# Substitutions at the interface between a nanobody and a GldM C-terminal domain-containing protein

A surface that interleaves hydrocarbon with polar groups poses a double problem: a binder must cover the nonpolar side chains while supplying partners for any hydrogen-bonding groups it cuts off from water. The site considered here is such a surface, with leucine, isoleucine and proline among amide and charged side chains, many of them in loops. It belongs to a gliding motility-associated protein GldM C-terminal domain-containing protein from unclassified Bacteroidota, and the sequence may represent only one domain.

Target sequence: MPNIKWSILIFVCLFGRITNAQVKLHADSSYVQDGALVLSFTLSNKTSFDKTVLMDSRKTLYQINSSGLDSIMHQNAPQNVILFMDKNGIIEEETERCDDQLPQINERKLNRGDKYLLNFETRCLSESVLKQLNSGKRLRYKMYILYIENGIIHSVETPLIKLRVTKPAFH

Starting nanobody (VHH): QVQLVETGGGLVQPGGSLRLSCTASGFTITNKAMTWYRQAPGKQRELVAVIITIVDYTNYTDSVRGRFTISRDNTKNMVYLQMNSLKPEDTAVYYCNVLGYRSWGQGTQVTVSS

Structure prediction before any mutation:
């Protein structure tokens, strides 16, 4: 008769299945096409439940800085944002005003166990980010997706990702 | 061209009610997150309410929950804020906006005073 029912492995099996199930965001690839940085992600529903969520269905990301990142903690609406970092930390430069793209908020089904490929173009990048991309310098980023499920706002994010671009120079 | 025009502000006694209106032009409010913000003198602009127009999902900052109601009329391309049980701390300029738009209108002044 094994007497190991309270071992750390048994605890993880009993509680980990319930408490660690979540929606995950994984960074896949990055490349330059037609003068835009394109980023690919996989969104995974690793929970045991089919979900219907409200998401921003746009394929465009806006750069965010530290003050903008703090404000998303108070956002109650779906949006997709990207934060860039270099050797000096978060790139705080304000982006130039460009053509506004308003969110398009739609329902999306995330079936249990499924993975969804998401491709985004970054636009309205700050001058510092553009210069570093053109020079092939090392940038890092985090991507955030805010979505609504059952009236509750959720945030899913990538870890800090080293940006790797096949053809880093663009204009 | 995106424009948002706020109307309906005014002077009201504590416990009173006001209804703010927001007229949107240059886009349709369908499939949008429409918002109300407010800014009191010397303070940062703060989110008050949001409506996700595709499904009428609403949310509110804690200080107004149960007293304020955000709503919309897609046919008129308008958003509303019904404000009940007004308190002096609700005194501010109120702004309507749409998520993703970085410009602000003139706003409408709400003053709650005894």
């Amino acid at each position: 008769m094994p007497n190991i029912k309270w071992s750390i492995l048994i605890f993880v099996c009993l509680f980990g299945r319930i408490t660690n199930a979540q929606v995950k965001l994984h960074a896949d690839s990055s490349y330059v096409q037609d003068g835009a940085l394109v980023l690919s992600f996989t969104l995974s529903n690793k929970t045991s439940f089919d979900k219907t969520v409200l998401m921003d269905s746009r394929k465009t990301l806006y750069q965010i800085n530290s003050s903008g990142l703090d404000s998303i903690m108070h956002q109650n609406a779906p949006q997709n944002v990207i934060l860039f970092m270099d050797k000096n930390g978060i790139i705080e430069e304000e982006t130039e005003r460009c053509d506004d793209q308003l969110p398009q908020i739609n329902e999306r089904k995330l079936n249990r166990g499924d993975k969804y490929l998401l491709n985004f173009e970054t636009r309205c990048l700050s001058e510092s980010v553009l210069k570093q991309l053109n020079s092939g310098k090392r940038l890092r980023y985090k991507m955030y997706i805010l979505y609504i499920e059952n009236g509750i706002i959720h945030s899913v994010e990538t870890p800090l990702i080293k940006l790797r671009v096949t053809k880093p120079a663009f204009h | 061209q995106v424009q948002l025009v706020e109307t309906g502000g005014g002077l009201v006694q504590p416990g009173g009610s006001l209804r703010l209106s927001c007229t949107a032009s240059g886009f349709t409010i369908t499939n949008k997150a429409m918002t109300w913000y407010r800014q009191a003198p010397g303070k940062q602009r703060e989110l008050v309410a949001v409506i996700i127009t595709i499904v009428d999902y609403t949310n509110y900052t804690d200080s107004v929950r149960g007293r304020f109601t955000i709503s919309r009329d897609n046919t008129k391309n308008m958003v509303y804020l019904q404000m009940n049980s007004l308190k002096p701390e609700d005194t501010a300029v109120y702004y309507c906006n749409v998520l993703g738009y970085r410009s602000w209108g003139q706003g409408t002044q709400v003053t709650v005073s005894s």

All structures and binding outcomes below are computational estimates, and none has been measured. Numbering is sequential along each chain and follows no antibody scheme. Substitutions are always in the binder, and each variant is built on and compared with the running best, initially the starting design.

## N31E

The binder's N31, in CDR1, forms a backbone-to-backbone hydrogen bond with target I105. The N31E variant is predicted to bind the target far worse and is discarded. The complex cannot be modelled reliably, so its contacts are unknown. Glutamate could in principle make the same backbone bond, which suggests that its length or charge is the difficulty.

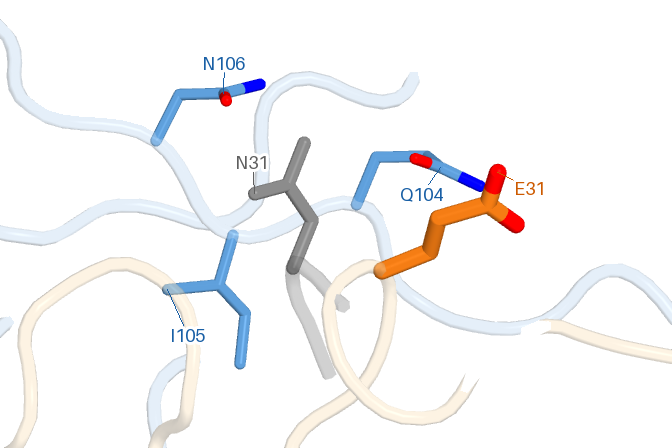
N31E laid onto the earlier design's pose beside target Q104, I105 and N106, with the old side chain gray, the new one orange and target residues blue. The close-ups each come from a single predicted structure, whose polar contacts are dashed; the text counts only contacts that most of the models share.

## I52A

In CDR2, the binder's I52 rests against a nonpolar cluster formed by target L54, P78, I105 and I148. For I52A, predicted binding is much lower, and isoleucine stays. No dependable binding geometry emerges. A lone methyl group is probably too small to cover the cluster.

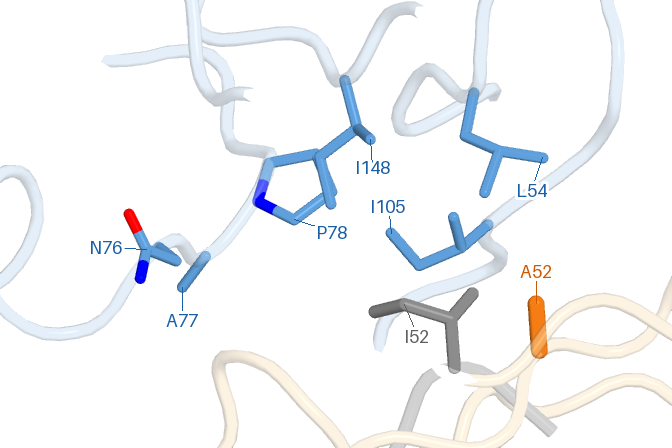
I52A near target L54, P78, I105 and I148.

## S103M

The binder's S103, in CDR3, hydrogen-bonds to target R97. S103M brings a predicted gain in affinity and becomes the running best. Methionine packs against R97 in place of the hydrogen bond. Arginine carries a hydrocarbon stem beneath its charged tip, and a flexible nonpolar neighbour may profit from that surface.

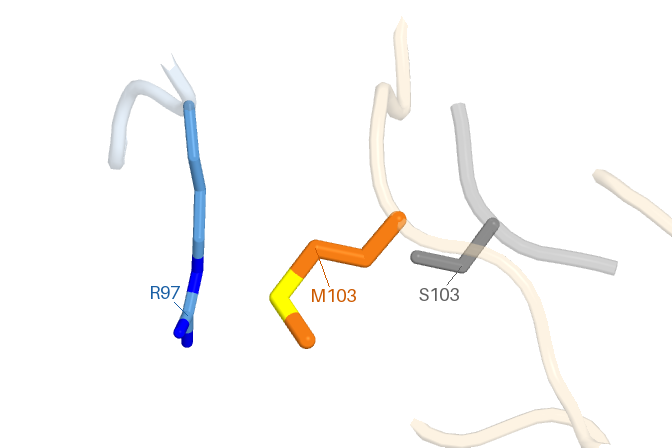
S103M beside target R97.

## I52V

In the running best, binder I52 contacts target A77, P78, I105 and I148. The model indicates that I52V strengthens the interface, and it is carried forward with S103M.

Valine retains I105 and I148, and the binder shifts on the target. Binder V50 now reaches target A77, binder I54 reaches target L54 and binder V98 reaches target P103, although binder N31 loses a hydrogen bond to target N106. Removing one carbon plausibly lets the neighbours settle closer while preserving the branched nonpolar surface that alanine lacks.

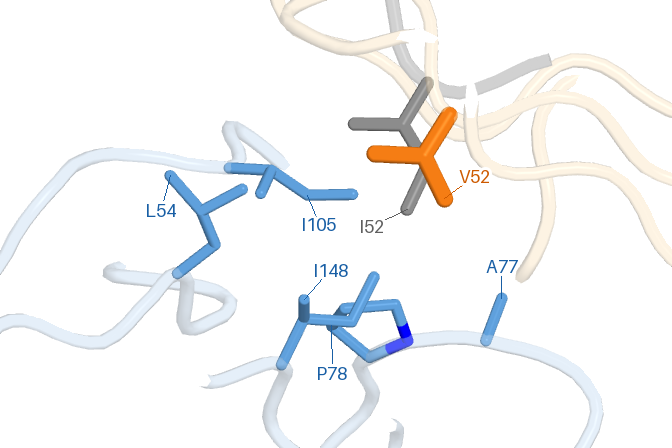
I52V among target A77, P78, I105 and I148.

## N31V

Binder N31 still pairs its backbone with that of target I105. The N31V variant is expected to bind far worse and is not kept. Valine preserves the bond and touches target Q104, but binder V50, Y57 and V98 lose their packing against target A77, I153 and P103, respectively. Branching next to the backbone may constrain CDR1 in a way that unsettles the wider interface.

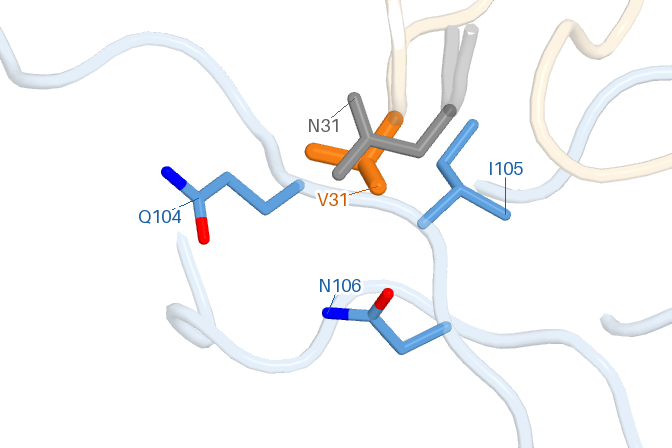
N31V beside target Q104, I105 and N106.

## L99I

The binder's L99, in CDR3, lies against target A77 and Q79. For L99I, computed binding is essentially steady, and leucine remains. Isoleucine touches the same residues, while binder K32, V50 and Y57 give up contacts with target P103, A77 and I153. The isomers match in size and hydrophobicity, which appears to matter more here than where they branch.

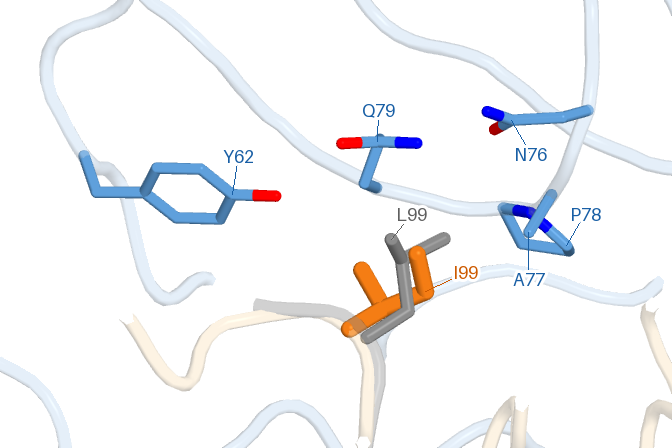
L99I near target A77 and Q79.

## G100N

Binder G100, also in CDR3, hydrogen-bonds through its backbone to target R58 and Y62. G100N yields a predicted affinity gain and joins the running best, now S103M+I52V+G100N.

Asparagine packs against target Y62 and hydrogen-bonds to target Q79, replacing the glycine's interactions. Contacts from binder K32 to target P103 and from binder L99 to target A77 lapse. A short amide is well suited to pairing with glutamine beside an aromatic ring, and this probably outweighs the losses.

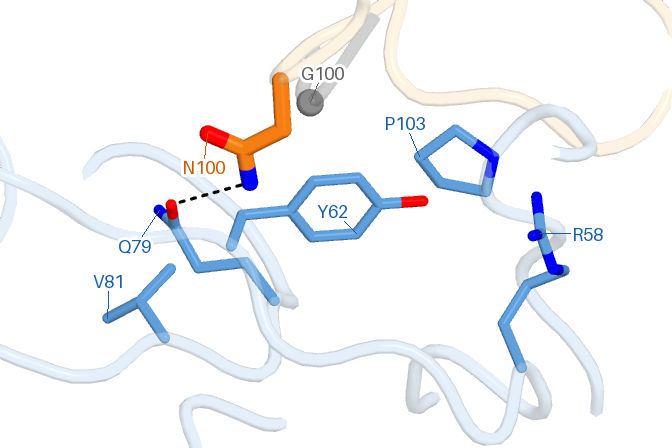
G100N with target R58, Y62 and Q79.

## I54M

The binder's I54, in CDR2, touches the target's L54. According to the model, I54M leaves interface strength about the same, and it is not adopted. Methionine contacts target I105 instead, while binder V52 loses that residue. Nonpolar contact seems to be redistributed without net benefit.

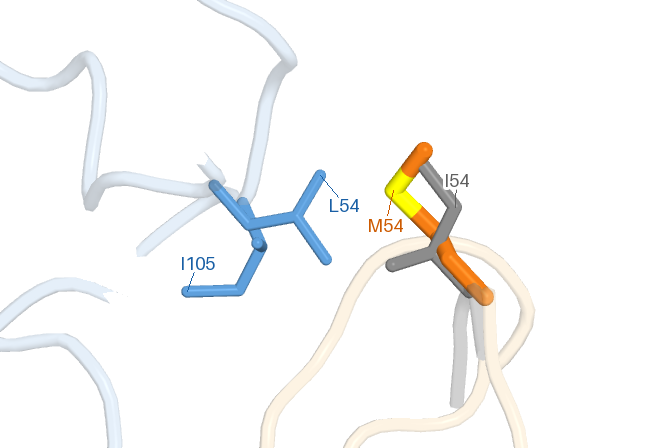
I54M near target L54 and I105.

## N59S

Binder N59, in CDR2, hydrogen-bonds to the backbone of target Q75. The N59S variant is predicted to bind about equally well, so the running best stands. Serine lacks that bond and rests against target N76, and binder V52 parts from target P78. The bond may be worth little, as is common when water can substitute for a polar partner.

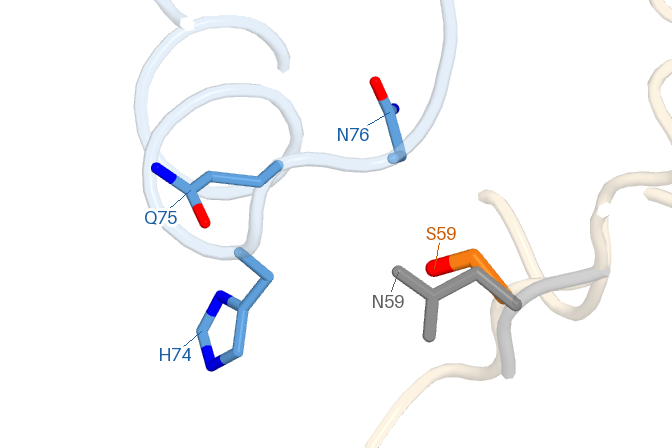
N59S beside target H74, Q75 and N76.

## N31G

In the running best, binder N31 touches target Q104 in addition to its backbone bond with target I105. For N31G, modelled binding holds roughly steady, and asparagine is retained.

The backbone bond survives, and binder K32 gains a hydrogen bond to target Q104 and packing against target P103. Binder I54 moves from target L54 to I105, while binder V52 loses target I148. The asparagine side chain thus appears dispensable. Glycine and asparagine both tolerate unusual backbone angles, which might distinguish them from valine and glutamate here.

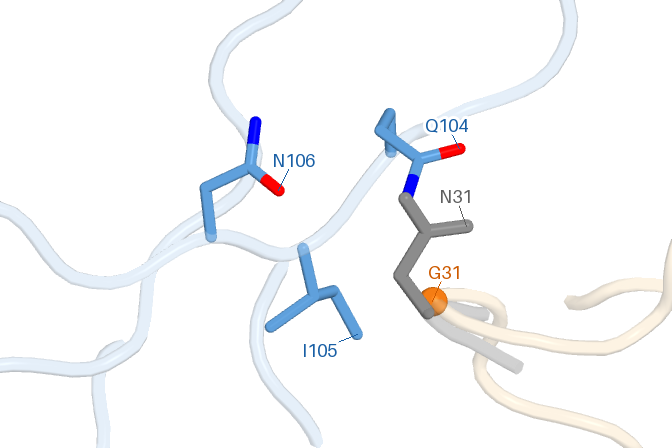
N31G beside target Q104, I105 and N106.

## L99Y

Binder L99 now packs only against target Q79. L99Y incurs a large predicted loss of affinity and is set aside.

Tyrosine reaches further, contacting target N76, A77 and Q79 and hydrogen-bonding to target S71. Binder K32 and N59 also gain contacts. However, binder V52 leaves target P78, and binder R102 loses its hydrogen bond to the backbone of target Q63. The bulky ring probably makes its new interactions at the cost of displacing more valuable ones.

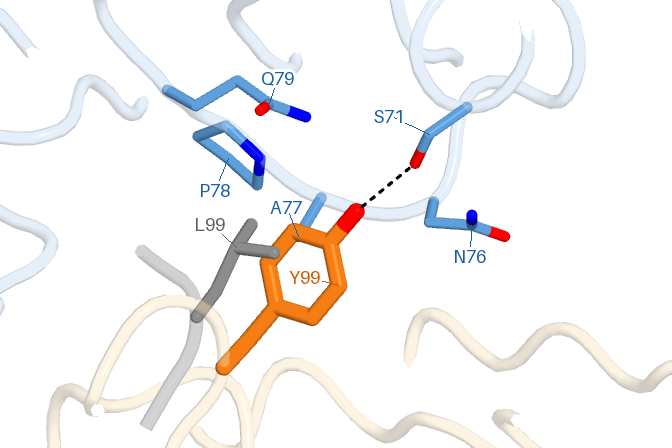
L99Y among target S71, N76, A77 and Q79.

## M103S

Binder M103 packs against target R97, and M103S restores the starting residue. The model finds the interface about as strong as before, so methionine stays. Serine only grazes R97, without its original hydrogen bond. The earlier advantage of methionine is therefore not evident once I52V and G100N are present, and the contacts do not show why.

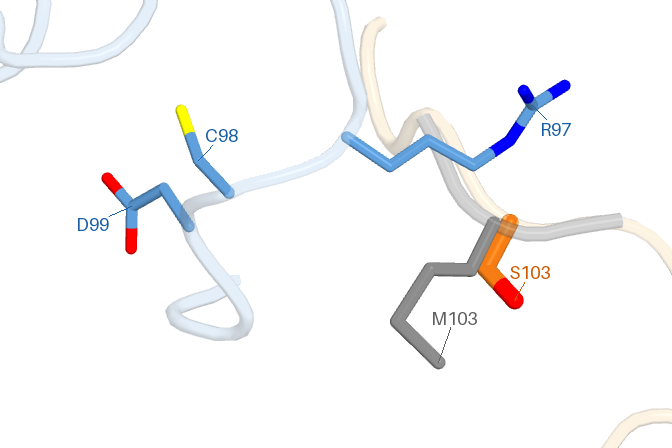
M103S beside target R97, C98 and D99.

## I54L

Binder I54 rests on the target's L54. The I54L variant is expected to bind about equally well and is not carried forward. The new leucine only brushes target L54 and I105. Meanwhile, binder Y57 gains a hydrogen bond to the backbone of target N76, and binder N59 and T61 pack against target Q75. As with methionine, the result suggests that this position needs no exact nonpolar shape.

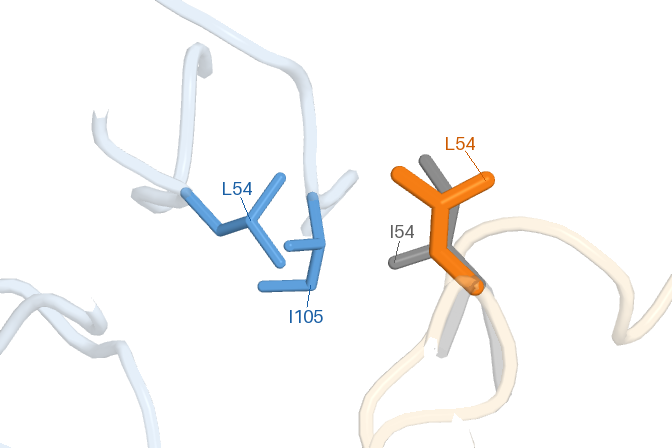
I54L near target L54 and I105.

## A33Y

The binder's A33, in CDR1, makes only marginal contact with target A77 and I105. For A33Y, predicted binding is far lower, and alanine is kept. The model finds no trustworthy arrangement of the complex. The gap beside alanine is probably too narrow for an aromatic ring, so slight contact need not imply spare room.

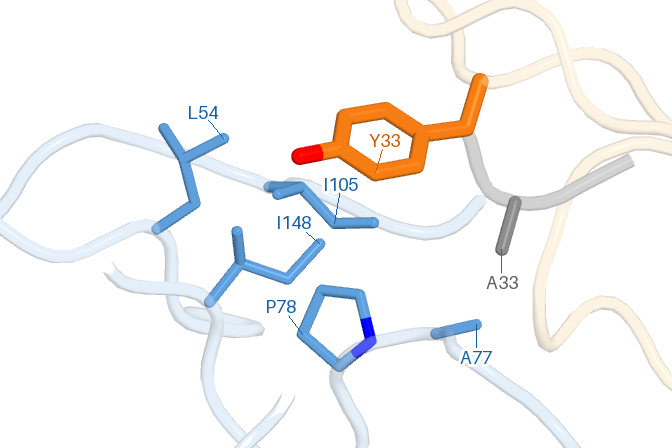
A33Y near target A77, P78 and I105.

## F27P

Binder F27, in CDR1, packs against target L102, as do several other binder side chains. F27P gives a predicted loss of affinity and is dropped. Proline still touches L102, and binder K32 gains target P103, so the contacts alone do not explain the decline. Proline's smaller surface or its restriction of the loop backbone could be responsible.

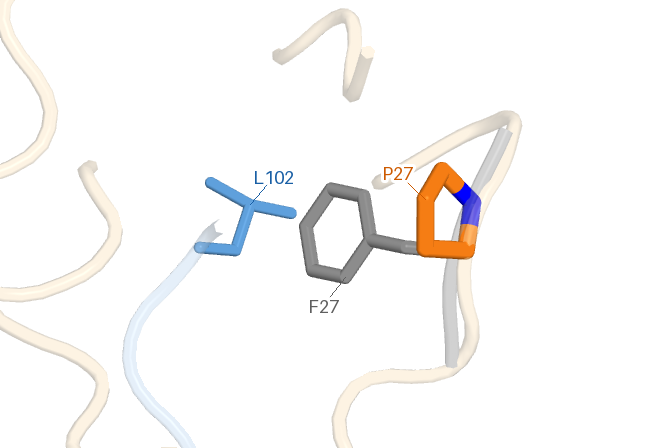
F27P beside target L102.

## V52M

Binder V52 sits against target P78, I105 and I148. The model indicates that V52M greatly weakens the interface, and valine remains.

Methionine keeps these contacts and extends to target L54, which binder I54 then loses. Binder L99 leaves target Q79, and binder R102 exchanges its hydrogen bond to target T95 for packing against T95 and Y62. Binder K32 gains target P103. The longer, unbranched chain probably crowds the cluster and disturbs CDR3. Together with alanine and isoleucine, it points to a narrow size optimum at valine.

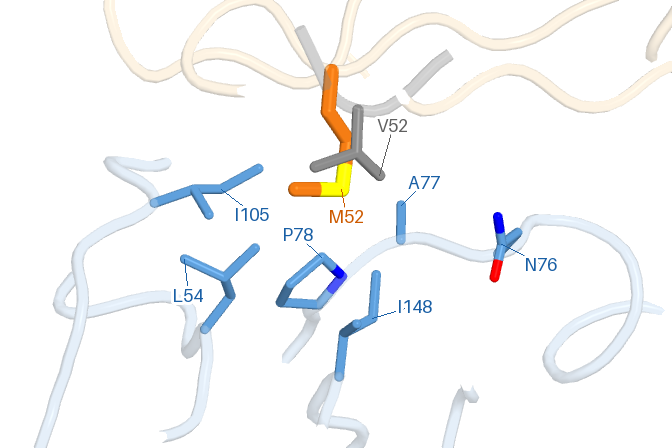
V52M among target L54, P78, I105 and I148.

## L99N

Binder L99 contacts target Q79. The L99N variant is predicted to bind far worse and is rejected. Asparagine touches target A77 instead, binder V52 loses target P78, and binder R102 loses its hydrogen bonds to target T95 and the Q63 backbone. Tyrosine also disrupts the P78 and Q63 interactions, suggesting that a medium-sized aliphatic residue here helps hold both CDR2 and CDR3 in place.

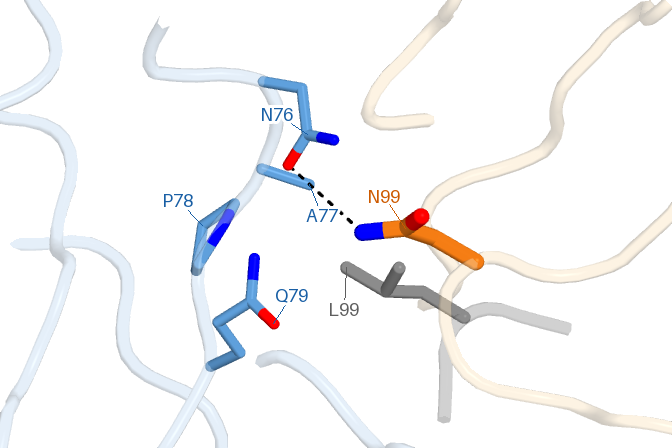
L99N near target N76, A77 and Q79.

## The resulting design

The best design overall is S103M+I52V+G100N. It is predicted to bind far better than the starting nanobody, and its interface is modelled with confidence.

Final sequence: QVQLVETGGGLVQPGGSLRLSCTASGFTITNKAMTWYRQAPGKQRELVAVIVTIVDYTNYTDSVRGRFTISRDNTKNMVYLQMNSLKPEDTAVYYCNVLNYRMWGQGTQVTVSS

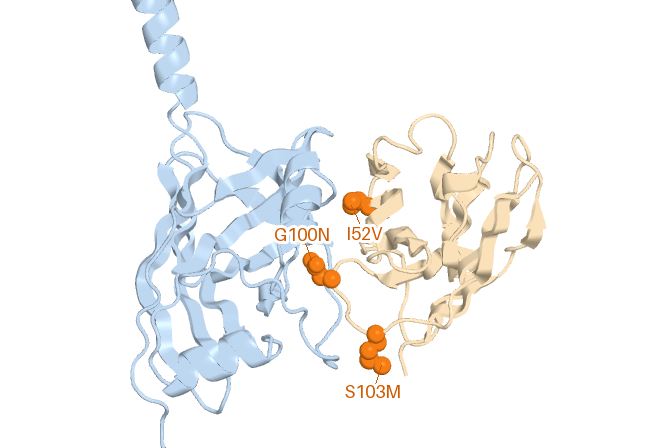
The whole final complex, with the target pale blue, the binder pale orange and side chains that differ from the start as orange spheres.

## What the target asks of a binder

The predictions favor a closely sized nonpolar contact with target P78, I105 and I148. Valine serves best at binder position 52, isoleucine less well, and alanine and methionine poorly. Nearby, binder position 33 favors alanine over a bulky tyrosine. Target L102 is covered by binder V2, F27, K32, V98 and Y101, with phenylalanine preferred to proline at position 27. Binder position 31 pairs its backbone with target I105 and accepts asparagine or glycine, whereas valine and glutamate are best avoided.

Around target Q79, the predictions favor leucine or isoleucine at binder position 99, and disfavor tyrosine and asparagine there. Asparagine belongs one step along, at position 100, where it meets target Y62 and Q79. The hydrogen bonds from binder R102 to target T95 and the Q63 backbone appear worth preserving, although that residue is never itself varied.

Other binder positions are more permissive: 54 takes isoleucine, leucine or methionine, 59 takes asparagine or serine, and 103 takes methionine or serine once the other substitutions are in place. Throughout, the predictions favor side chains that fit without displacing their neighbours over larger ones that merely reach more of the target.